Scientist: The target is the FlgD Ig-like domain-containing protein from a Candidatus Uhrbacteria bacterium: MAQLNFFHICGDAFLTEGSRALNVIGIFDQVHAQKFPALIPSFATVAHVTAMEGVHKLKLIIKHEGNSVAEIASEFTGSNHQWISHYAGMSFPVAGEYLFEIRVDDELIGTKRLEIKQV

The starting antibody Fv, numbered sequentially along each chain, is: VH: EVQLVESGGGLVQPGGSLRLSCAASGFTFDDYEMHWVRQAPGKGLEWVASIDPEYGSTSYADSVKGRFTISADTSKNTAYLQMNSLRAEDTAVYYCARAGEYVRMSGLGKFPTNLAYWGQGTLVTVSS VL: DIQMTQSPSSLSASVGDRVTITCRASQSIYSFLAWYQQKPGKAPKLLIYSASNLQSGVPSRFSGSRSGTDFTLTISSLQPEDFATYYCQQLYDLPATFGQGTKVEIK

A model of the two together, with the target as the first chain:
């Protein structure tokens, strides 16, 4: 069974050249927007997943009130994976709570909340 | 195991037509865009076209717009590249490719972040 | 269209050398860049995606980095099997353009 060791929404994430150390910059769980749809110019998600050795499907689904707003589909081979995803120009249609769900081989293994507030 | 197998290449005269096929297996065909990338002899890679099989959305490089048509038959797990009005500069090895990761926003296409899987290529020669 | 300017066009290096190859995008593409290796007569092989993510099964001597619109592929210790041509590709906007390639020759 796959496990989620950590999961963050952040401004940026990357691996250090050579050492491959993970860098996670500007972790956040709220965004303030004046107009909707709210455009976020760029951000990232990072997740550390462990699983049984094998080929695995990864999916991150962003939901609002149960409806999918976006998804990222990926794959990895092995038992240990640091998953960095980048987003550019992403639009959030309304204020409120958005749920970022991570699934491995179609099973939900964790979630993270992002709140978008109108100001 | 993801496999992509191109076929349909060959020798054709300028102004002629040719249809390439990319038979896919080992994955859910509708979940991924299919891409065509070509490489002229001794030259670099050039992106040609893409299709989202789920929605039928297509995109083309300017060099082939109006002459090439990409399509997909989800019942056969196969993508196609119909090439019309062929020119000498279309001579190349044609690869089909699939992303390993994509991003999709609601109501929009599946934007790949890479092309992880490639076929072996099929040679198209356009010559008098 | 987004142009990808790759340098150098070719290089020669010895086994064990550190090799760097750069691509510059003509506009911001954020981190939407992939690196490929291609050996003669073969299809390209994905090495790096999203600027710095190592594809499964690729040796850890390969790494990618980004500084603004400049992207770098690094081979920390060149091996004989690394003789190949390397391409970058932007995947921010269509057409998903490639750099012109860098041929790496051993010795």
């Amino acid at each position: 069974m796959a496990q989620l060791n950590f999961f963050h929404i952040c401004g940026d994430a990357f691996l250090t050249e050579g050492s491959r150390a993970l860098n996670v910059i500007g972790i956040f769980d709220q965004v303030h927007a004046q107009k909707f749809p709210a455009l976020i110019p760029s951000f990232a998600t990072v997740a550390h997943v462990t699983a049984m050795e094998g080929v695995h499907k990864l999916k991150l689904i962003i939901k609002h009130e149960g409806n999918s707003v976006a998804e990222i589909a990926s794959e990895f081979t092995g038992s240990n994976h640091q998953w960095i995803s980048h987003y550019a120009g992403m639009s959030f249609p309304v204020a409120g709570e958005y749920l970022f769900e991570i699934r491995v081989d179609d099973e939900l293994i964790g979630t993270k909340r992002l709140e978008i507030k109108q100001v | 195991e993801v496999q992509l197998v191109e076929s349909g290449g060959g020798l054709v005269q300028p102004g002629g037509s040719l249809r390439l096929s990319c038979a896919a297996s080992g994955f859910t065909f509708d979940d991924y865009e299919m891409h065509w990338v070509r490489q002229a002899p001794g030259k670099g890679l050039e992106w040609v076209a893409s299709i989202d099989p789920e929605y039928g959305s297509t995109s083309y490089a300017d060099s082939v717009k109006g002459r090439f048509t990409i399509s997909a038959d989800t019942s056969k797990n196969t993508a196609y590249l119909q090439m019309n009005s062929l020119r000498a500069e279309d001579t190349a090895v044609y690869y089909c490719a699939r992303a390993g990761e994509y991003v999709r926003m609601s109501g929009l296409g599946k934007f790949p972040t890479n092309l992880a899987y490639w076929g072996q290529g099929t040679l198209v020669t356009v010559s008098s | 269209d987004i142009q990808m300017t790759q340098s150098p066009s070719s290089l020669s290096a010895s086994v064990g050398d550190r090799v760097t190859i750069t691509c510059r995008a003509s506009q911001s593409i954020y981190s939407f860049l992939a690196w490929y290796q291609q050996k003669p007569g073969k299809a390209p092989k994905l090495l790096i995606y999203s600027a710095s993510n190592l594809q499964s099964g690729v040796p850890s001597r390969f790494s990618g980095s980004r500084s603004g619109t400049d992207f770098t592929l690094t081979i920390s210790s060149l091996q004989p099997e690394d003789f190949a041509t390397y391409y970058c590709q932007q995947l921010y906007d269509l057409p998903a353009t490639f750099g012109q390639g860098t041929k790496v020759e051993i010795k």

Colleague: The structures and outcomes here are all computed predictions, not measurements.

Scientist: With H: and L: marking the antibody's heavy and light chains, and target residues unprefixed, which way do L:Ser52→Thr and L:Leu54→Phe push binding?

Colleague: Upward, in the prediction, so this mutant becomes the best design so far. In CDR-L2, leucine only grazes Arg20, whereas phenylalanine lies against both Leu15 and Arg20, and the nearby framework backbone gains hydrogen bonds to that arginine. Threonine, like serine, makes only light contact. The ring is the likelier contributor, though the replacements come together.

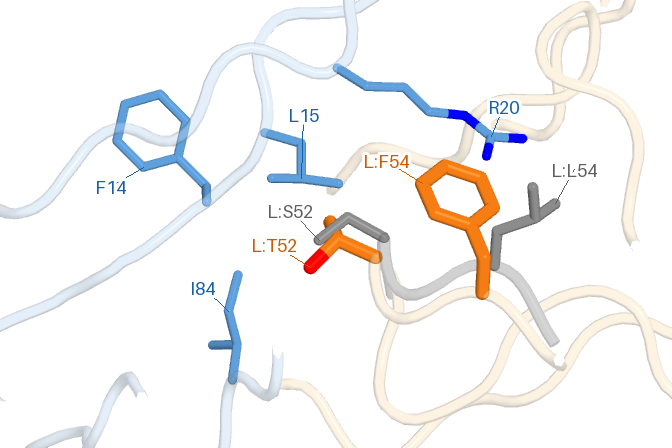
L:Ser52→Thr and L:Leu54→Phe near Phe14, Leu15, Arg20 and Ile84, with old side chains gray, new ones orange and target residues blue. These views use one predicted model apiece and draw its polar contacts as dashes; some don't hold up in repeat predictions, and the text doesn't count them.

Scientist: With H:Glu101→Asp, L:Tyr49→Phe and L:Phe54→Tyr added, is the complex more or less stable?

Colleague: Less stable, as modelled. In CDR-H3, the shorter aspartate keeps Ser74 but loses glutamate's packing on Ile72 and hydrogen bond to Trp83. Framework L:Phe49 gives up faint contacts, while L:Tyr54 still covers Leu15 and Arg20. The pose shifts and H:Arg98 loses its salt bridge to Glu75. Lost reach at H:101 may be responsible.

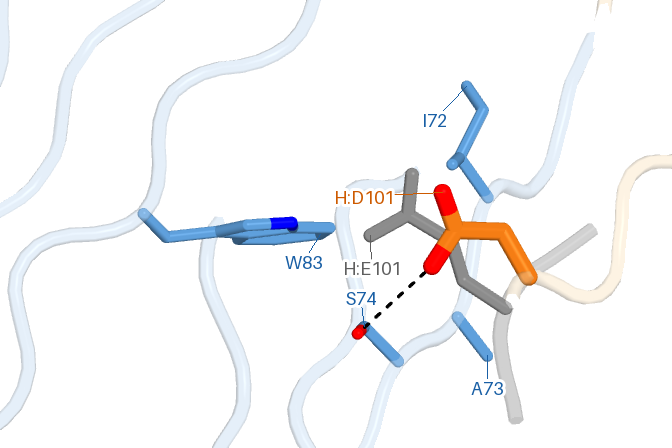
H:Glu101→Asp beside Ile72, Ser74 and Trp83.

Scientist: Are H:Glu101→Gln, L:Asn53→Ser and L:Phe54→Leu expected to enhance or reduce affinity?

Colleague: They are expected to reduce it. Glutamine preserves glutamate's contacts, but serine loses the hydrogen bond to the Ile84 backbone. Leucine again only skims Arg20, and the framework's bonds to that arginine disappear. That points toward CDR-L2, without isolating a cause.

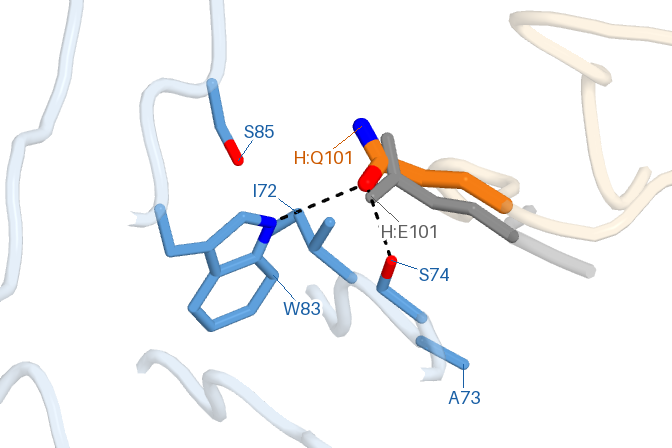
H:Glu101→Gln beside Ile72, Ser74 and Trp83.

Scientist: Would you keep or drop a mutant with H:Val103→Lys and H:Tyr117→Glu?

Colleague: Drop it; predicted binding suffers greatly. No reliable pose emerges, so the new contacts are unknown. In CDR-H3, valine rests on Ile72 and tyrosine hydrogen-bonds to Glu75. A charge against a hydrophobic side chain could be costly, as could one acid facing another.

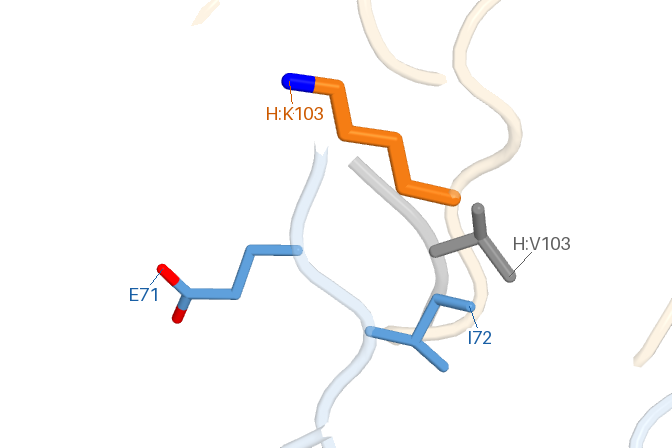
H:Val103→Lys near Glu71 and Ile72.

Scientist: In which direction does H:Met105→Tyr move binding?

Colleague: Sharply upward, by prediction, making this the best design so far. The CDR-H3 methionine only brushes Val69, Ala70 and Met90, while tyrosine settles against Ala70 and Met90. A broad, rigid ring probably covers this nonpolar patch better than a flexible chain. The light chain also gains packing on Phe14, Ser42 and His86.

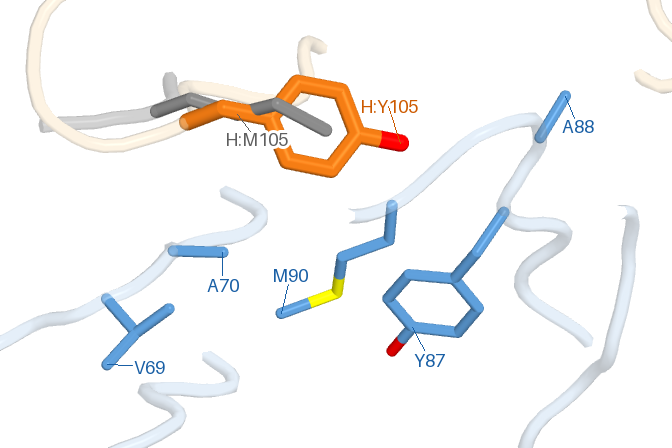
H:Met105→Tyr beside Val69, Ala70 and Met90.

Scientist: Would H:Tyr32→Leu and H:Tyr117→Leu make the complex more or less stable?

Colleague: The model says less stable. Both tyrosines, one in CDR-H1 and one ending CDR-H3, hydrogen-bond to Glu75, which leucine's side chain cannot do. H:Leu32 keeps only glancing contact and H:Leu117 has none that lasts. Removing both donors plausibly leaves that carboxylate short of partners.

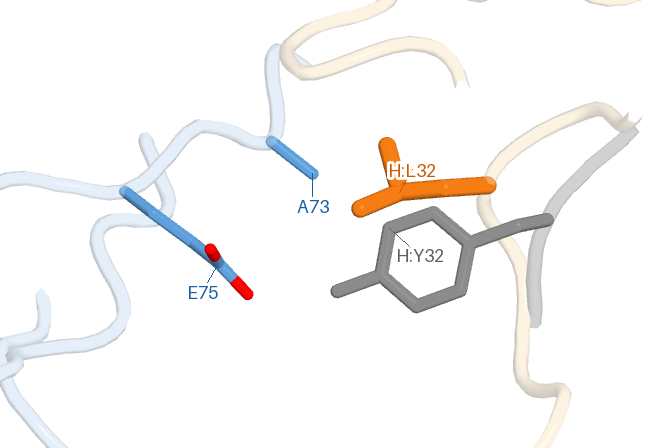
H:Tyr32→Leu near Ala73 and Glu75.

Scientist: Should H:Ser106→Pro, H:Pro112→Ser and L:Asp93→Gly raise or lower affinity?

Colleague: They are predicted to raise it, and all three carry forward into the best design so far. Proline trades serine's backbone hydrogen bond with Val69 for packing on both Ser68 and Val69, and H:Arg104 gains a salt bridge to Glu71. Proline may stiffen CDR-H3 usefully. The other two positions, in CDR-H3 and CDR-L3, have no lasting target contact before or after, but could act indirectly.

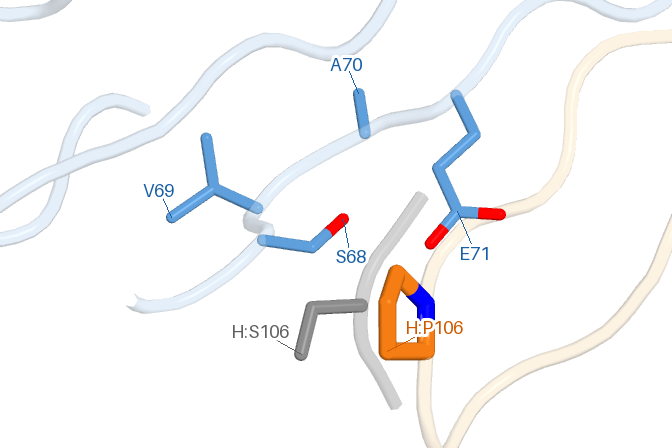
H:Ser106→Pro beside Ser68, Val69 and Glu71.

Scientist: Keep or drop H:Gly100→Asn with L:Tyr30→Ser and L:Phe32→Trp?

Colleague: Drop them; modelled binding weakens. Asparagine adds a backbone hydrogen bond with Glu75, which glycine only grazes. In CDR-L1, however, serine loses tyrosine's packing on Ser42 and Ala88, and tryptophan exchanges packing across His86, Tyr87 and Ala88 for a hydrogen bond to the His86 backbone. L:Thr52 also loses Phe14 and Leu15. The new bonds apparently cannot repay the lost packing.

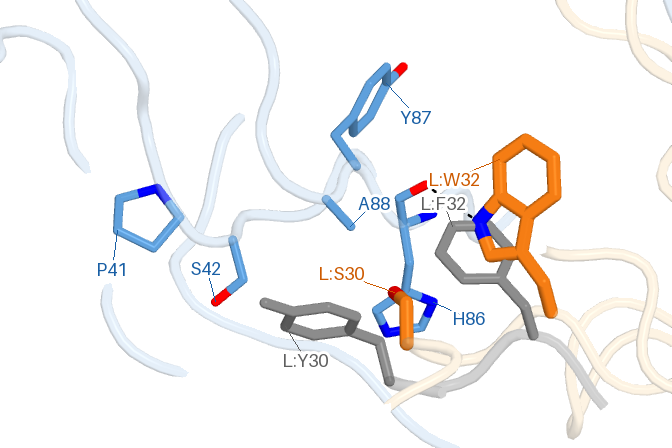
L:Phe32→Trp and L:Tyr30→Ser near Ser42, His86, Tyr87 and Ala88.

Scientist: Where do L:Ser31→Leu, L:Phe32→Met and L:Asn53→Phe take binding?

Colleague: Steeply downward, in the prediction. Leucine keeps serine's contact with His86, but methionine holds only Tyr87. L:Phe53 spreads over Ala13, Phe14, Ile84 and His86, yet forfeits the hydrogen bond to the Ile84 backbone, and L:Thr52 comes away from Phe14 and Leu15. The added bulk may crowd a patch that already fits.

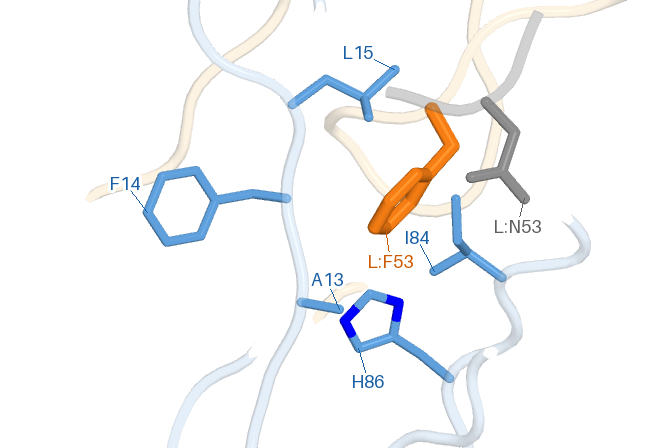
L:Asn53→Phe among Ala13, Phe14, Ile84 and His86.

Scientist: If H:Tyr102→Leu goes in, is the complex more or less stable?

Colleague: It is computed to be less stable. This CDR-H3 position keeps its backbone hydrogen bond with Ala73, but leucine loses the ring's packing on that alanine. A flat side chain seems to suit this spot beyond what the backbone provides.

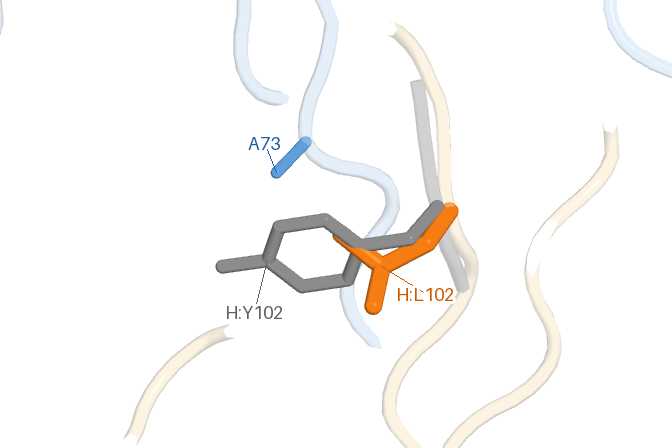
H:Tyr102→Leu beside Ala73.

Scientist: Is L:Tyr49→His likely to enhance or reduce affinity?

Colleague: It is expected to do neither, so the tyrosine stays. This framework residue only skims Ser74 and His81, and histidine makes no lasting contact, so there seems little to lose.

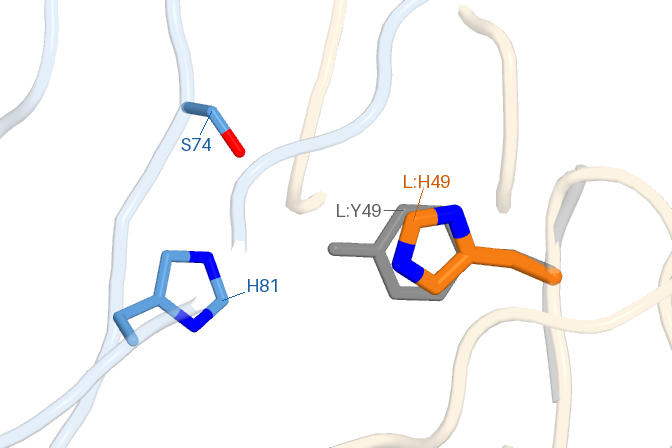
L:Tyr49→His near Ser74 and His81.

Scientist: Would you keep or drop H:Pro106→Glu?

Colleague: Drop it; predicted binding falls a long way. The antibody adopts a different pose, with glutamate bonding to the target's Gln30 and His32 instead of packing on Ser68 and Val69. An acid may sit poorly near a strand carrying Glu71, or the loop may lose its shape; the new contacts don't settle which.

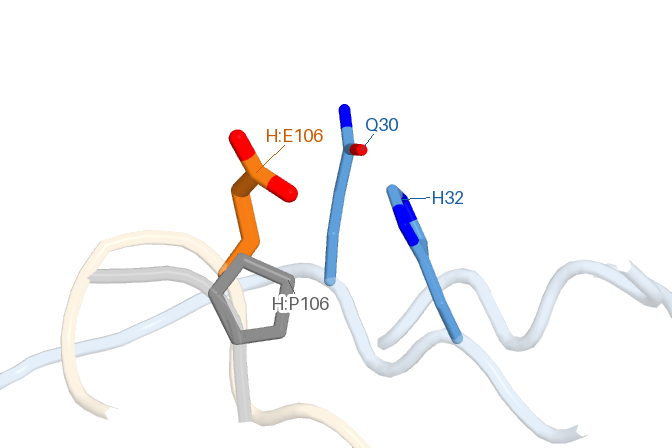
H:Pro106→Glu near Gln30 and His32, with the old binder laid onto the new pose.

Scientist: Which way do H:Val103→Ile and H:Tyr117→Ser push binding?

Colleague: Nowhere much, as modelled, so neither is adopted. Isoleucine rests on Ile72 just as valine does. Serine loses the hydrogen bond and packing with Glu75, which suggests that H:Tyr117 is dispensable here, unless isoleucine masks a cost.

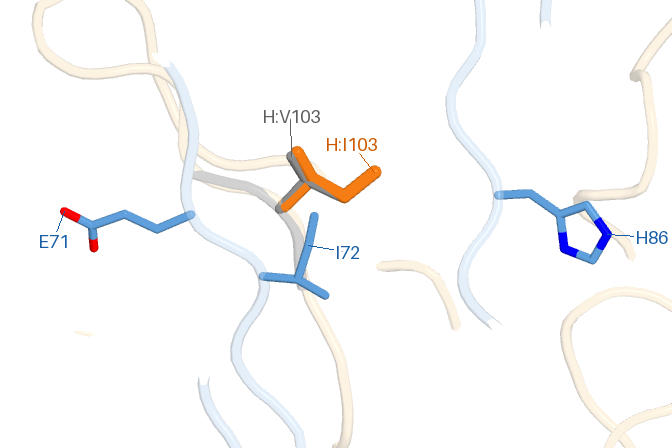
H:Val103→Ile near Glu71, Ile72 and His86.

Scientist: Does L:Ser56→Tyr leave the complex more or less stable?

Colleague: About equally stable, by prediction, and serine stays. Both pack on Thr77 from CDR-L2, but tyrosine loses the hydrogen bond to its backbone. The larger surface may make up the difference.

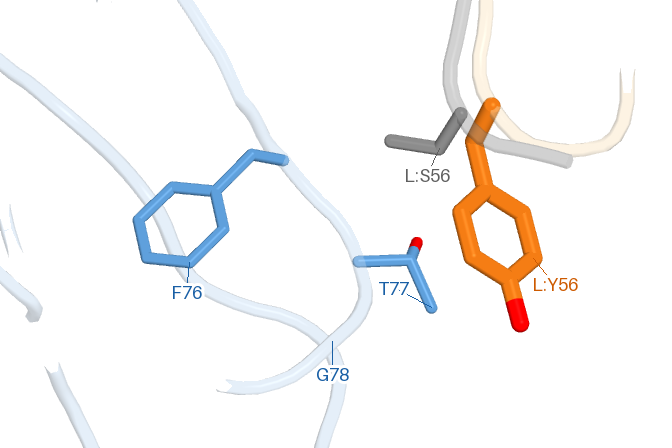
L:Ser56→Tyr near Phe76, Thr77 and Gly78.

Scientist: What should H:Tyr102→Ser, H:Pro106→Arg and L:Tyr30→Phe do to affinity?

Colleague: They are expected to reduce it. Serine, like leucine earlier, keeps the backbone bond with Ala73 but loses the packing. Arginine restores a backbone bond with Val69 but gives up Ser68, and L:Ser56 loses Thr77. Phenylalanine preserves the contacts with Ser42 and Ala88, so the heavy-chain replacements are the stronger suspects.

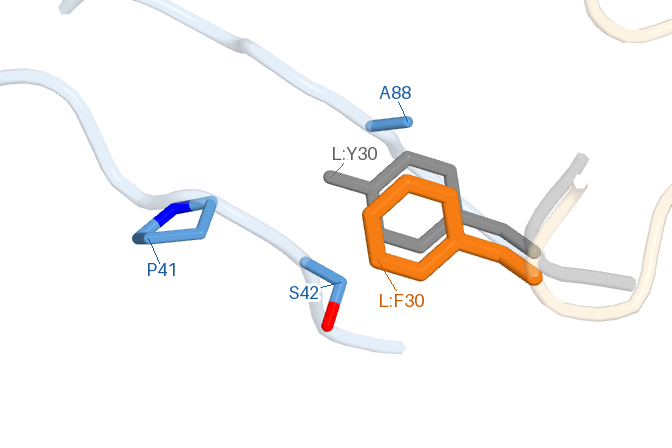
L:Tyr30→Phe beside Pro41, Ser42 and Ala88.

Scientist: Keep or drop H:Arg104→Val with H:Tyr117→Glu?

Colleague: Drop them; computed binding is far weaker. Arginine's salt bridge and backbone bond with Glu71 vanish, and valine meets the target's His32 in a different pose. H:Glu117 has no lasting contact. Both replacements make CDR-H3 more negative against a strand bearing Glu71 and Glu75, which could explain the move.

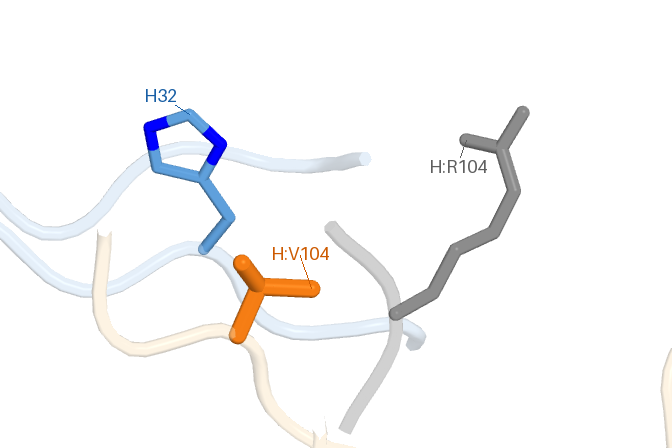
H:Arg104→Val near the target's His32, with the old binder laid onto the new pose.

Scientist: In which direction does L:Phe54→Tyr alone move binding?

Colleague: It stays about level in the prediction, so phenylalanine remains. Either ring packs on Leu15 and Arg20, and the hydroxyl brings no evident benefit. This suggests that the earlier mutant containing it suffers from its other replacements.

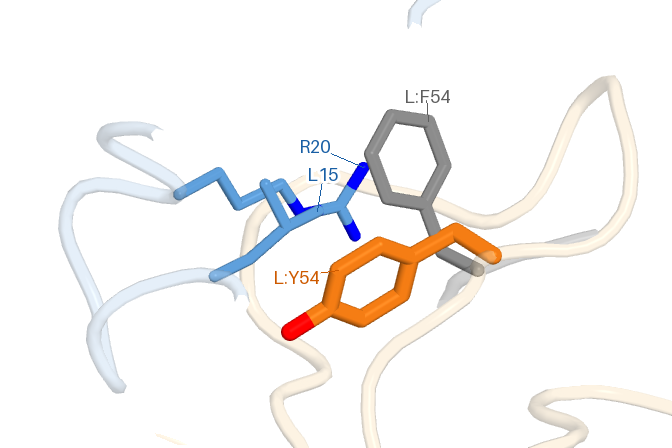
L:Phe54→Tyr beside Leu15 and Arg20.

Scientist: Which design is best overall?

Colleague: The one with H:Met105→Tyr, H:Ser106→Pro, H:Pro112→Ser, L:Ser52→Thr, L:Leu54→Phe and L:Asp93→Gly. It is predicted to bind far better than the start, with a confidently modelled interface: VH: EVQLVESGGGLVQPGGSLRLSCAASGFTFDDYEMHWVRQAPGKGLEWVASIDPEYGSTSYADSVKGRFTISADTSKNTAYLQMNSLRAEDTAVYYCARAGEYVRYPGLGKFSTNLAYWGQGTLVTVSS VL: DIQMTQSPSSLSASVGDRVTITCRASQSIYSFLAWYQQKPGKAPKLLIYSATNFQSGVPSRFSGSRSGTDFTLTISSLQPEDFATYYCQQLYGLPATFGQGTKVEIK

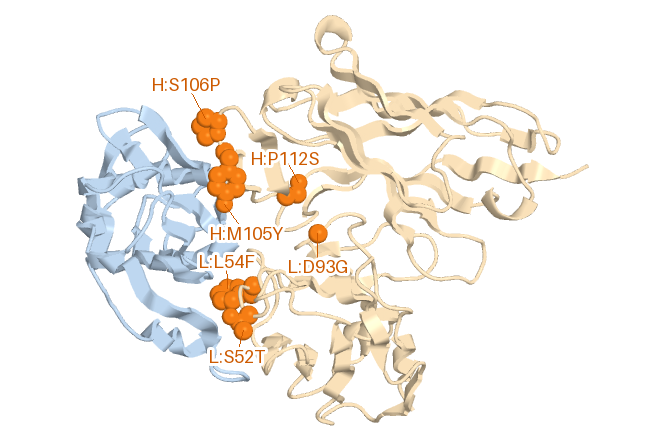
The whole final complex, with the target pale blue, the binder pale orange and side chains that differ from the start as orange spheres.

Scientist: So what does this target want from a binder?

Colleague: The predictions favor CDR-H3 running along the strand from Ser68 to Glu75, with backbone hydrogen bonds to Glu71 and Ala73. H:Arg104 and H:Arg98 answer the two glutamates. H:101 seems to need glutamate's length to reach Trp83, and H:103 a branched hydrophobic residue against Ile72. Tyrosines at H:102 and H:105 cover Ala73 and Ala70, and these have the clearest support, from single replacements. Proline suits H:106.

On the light chain, the models favor rings at L:30 and L:54, phenylalanine at L:32 across His86 to Ala88, and asparagine at L:53 bonding to the Ile84 backbone. L:49 and L:56 tolerate the changes tried.

They disfavor glutamate at H:106, and probably at H:117. Mutants that remove H:Arg104, strip both tyrosines from Glu75, put lysine at H:103 or add bulk at L:31 and L:53 also fare worse, although those changes are never tested alone.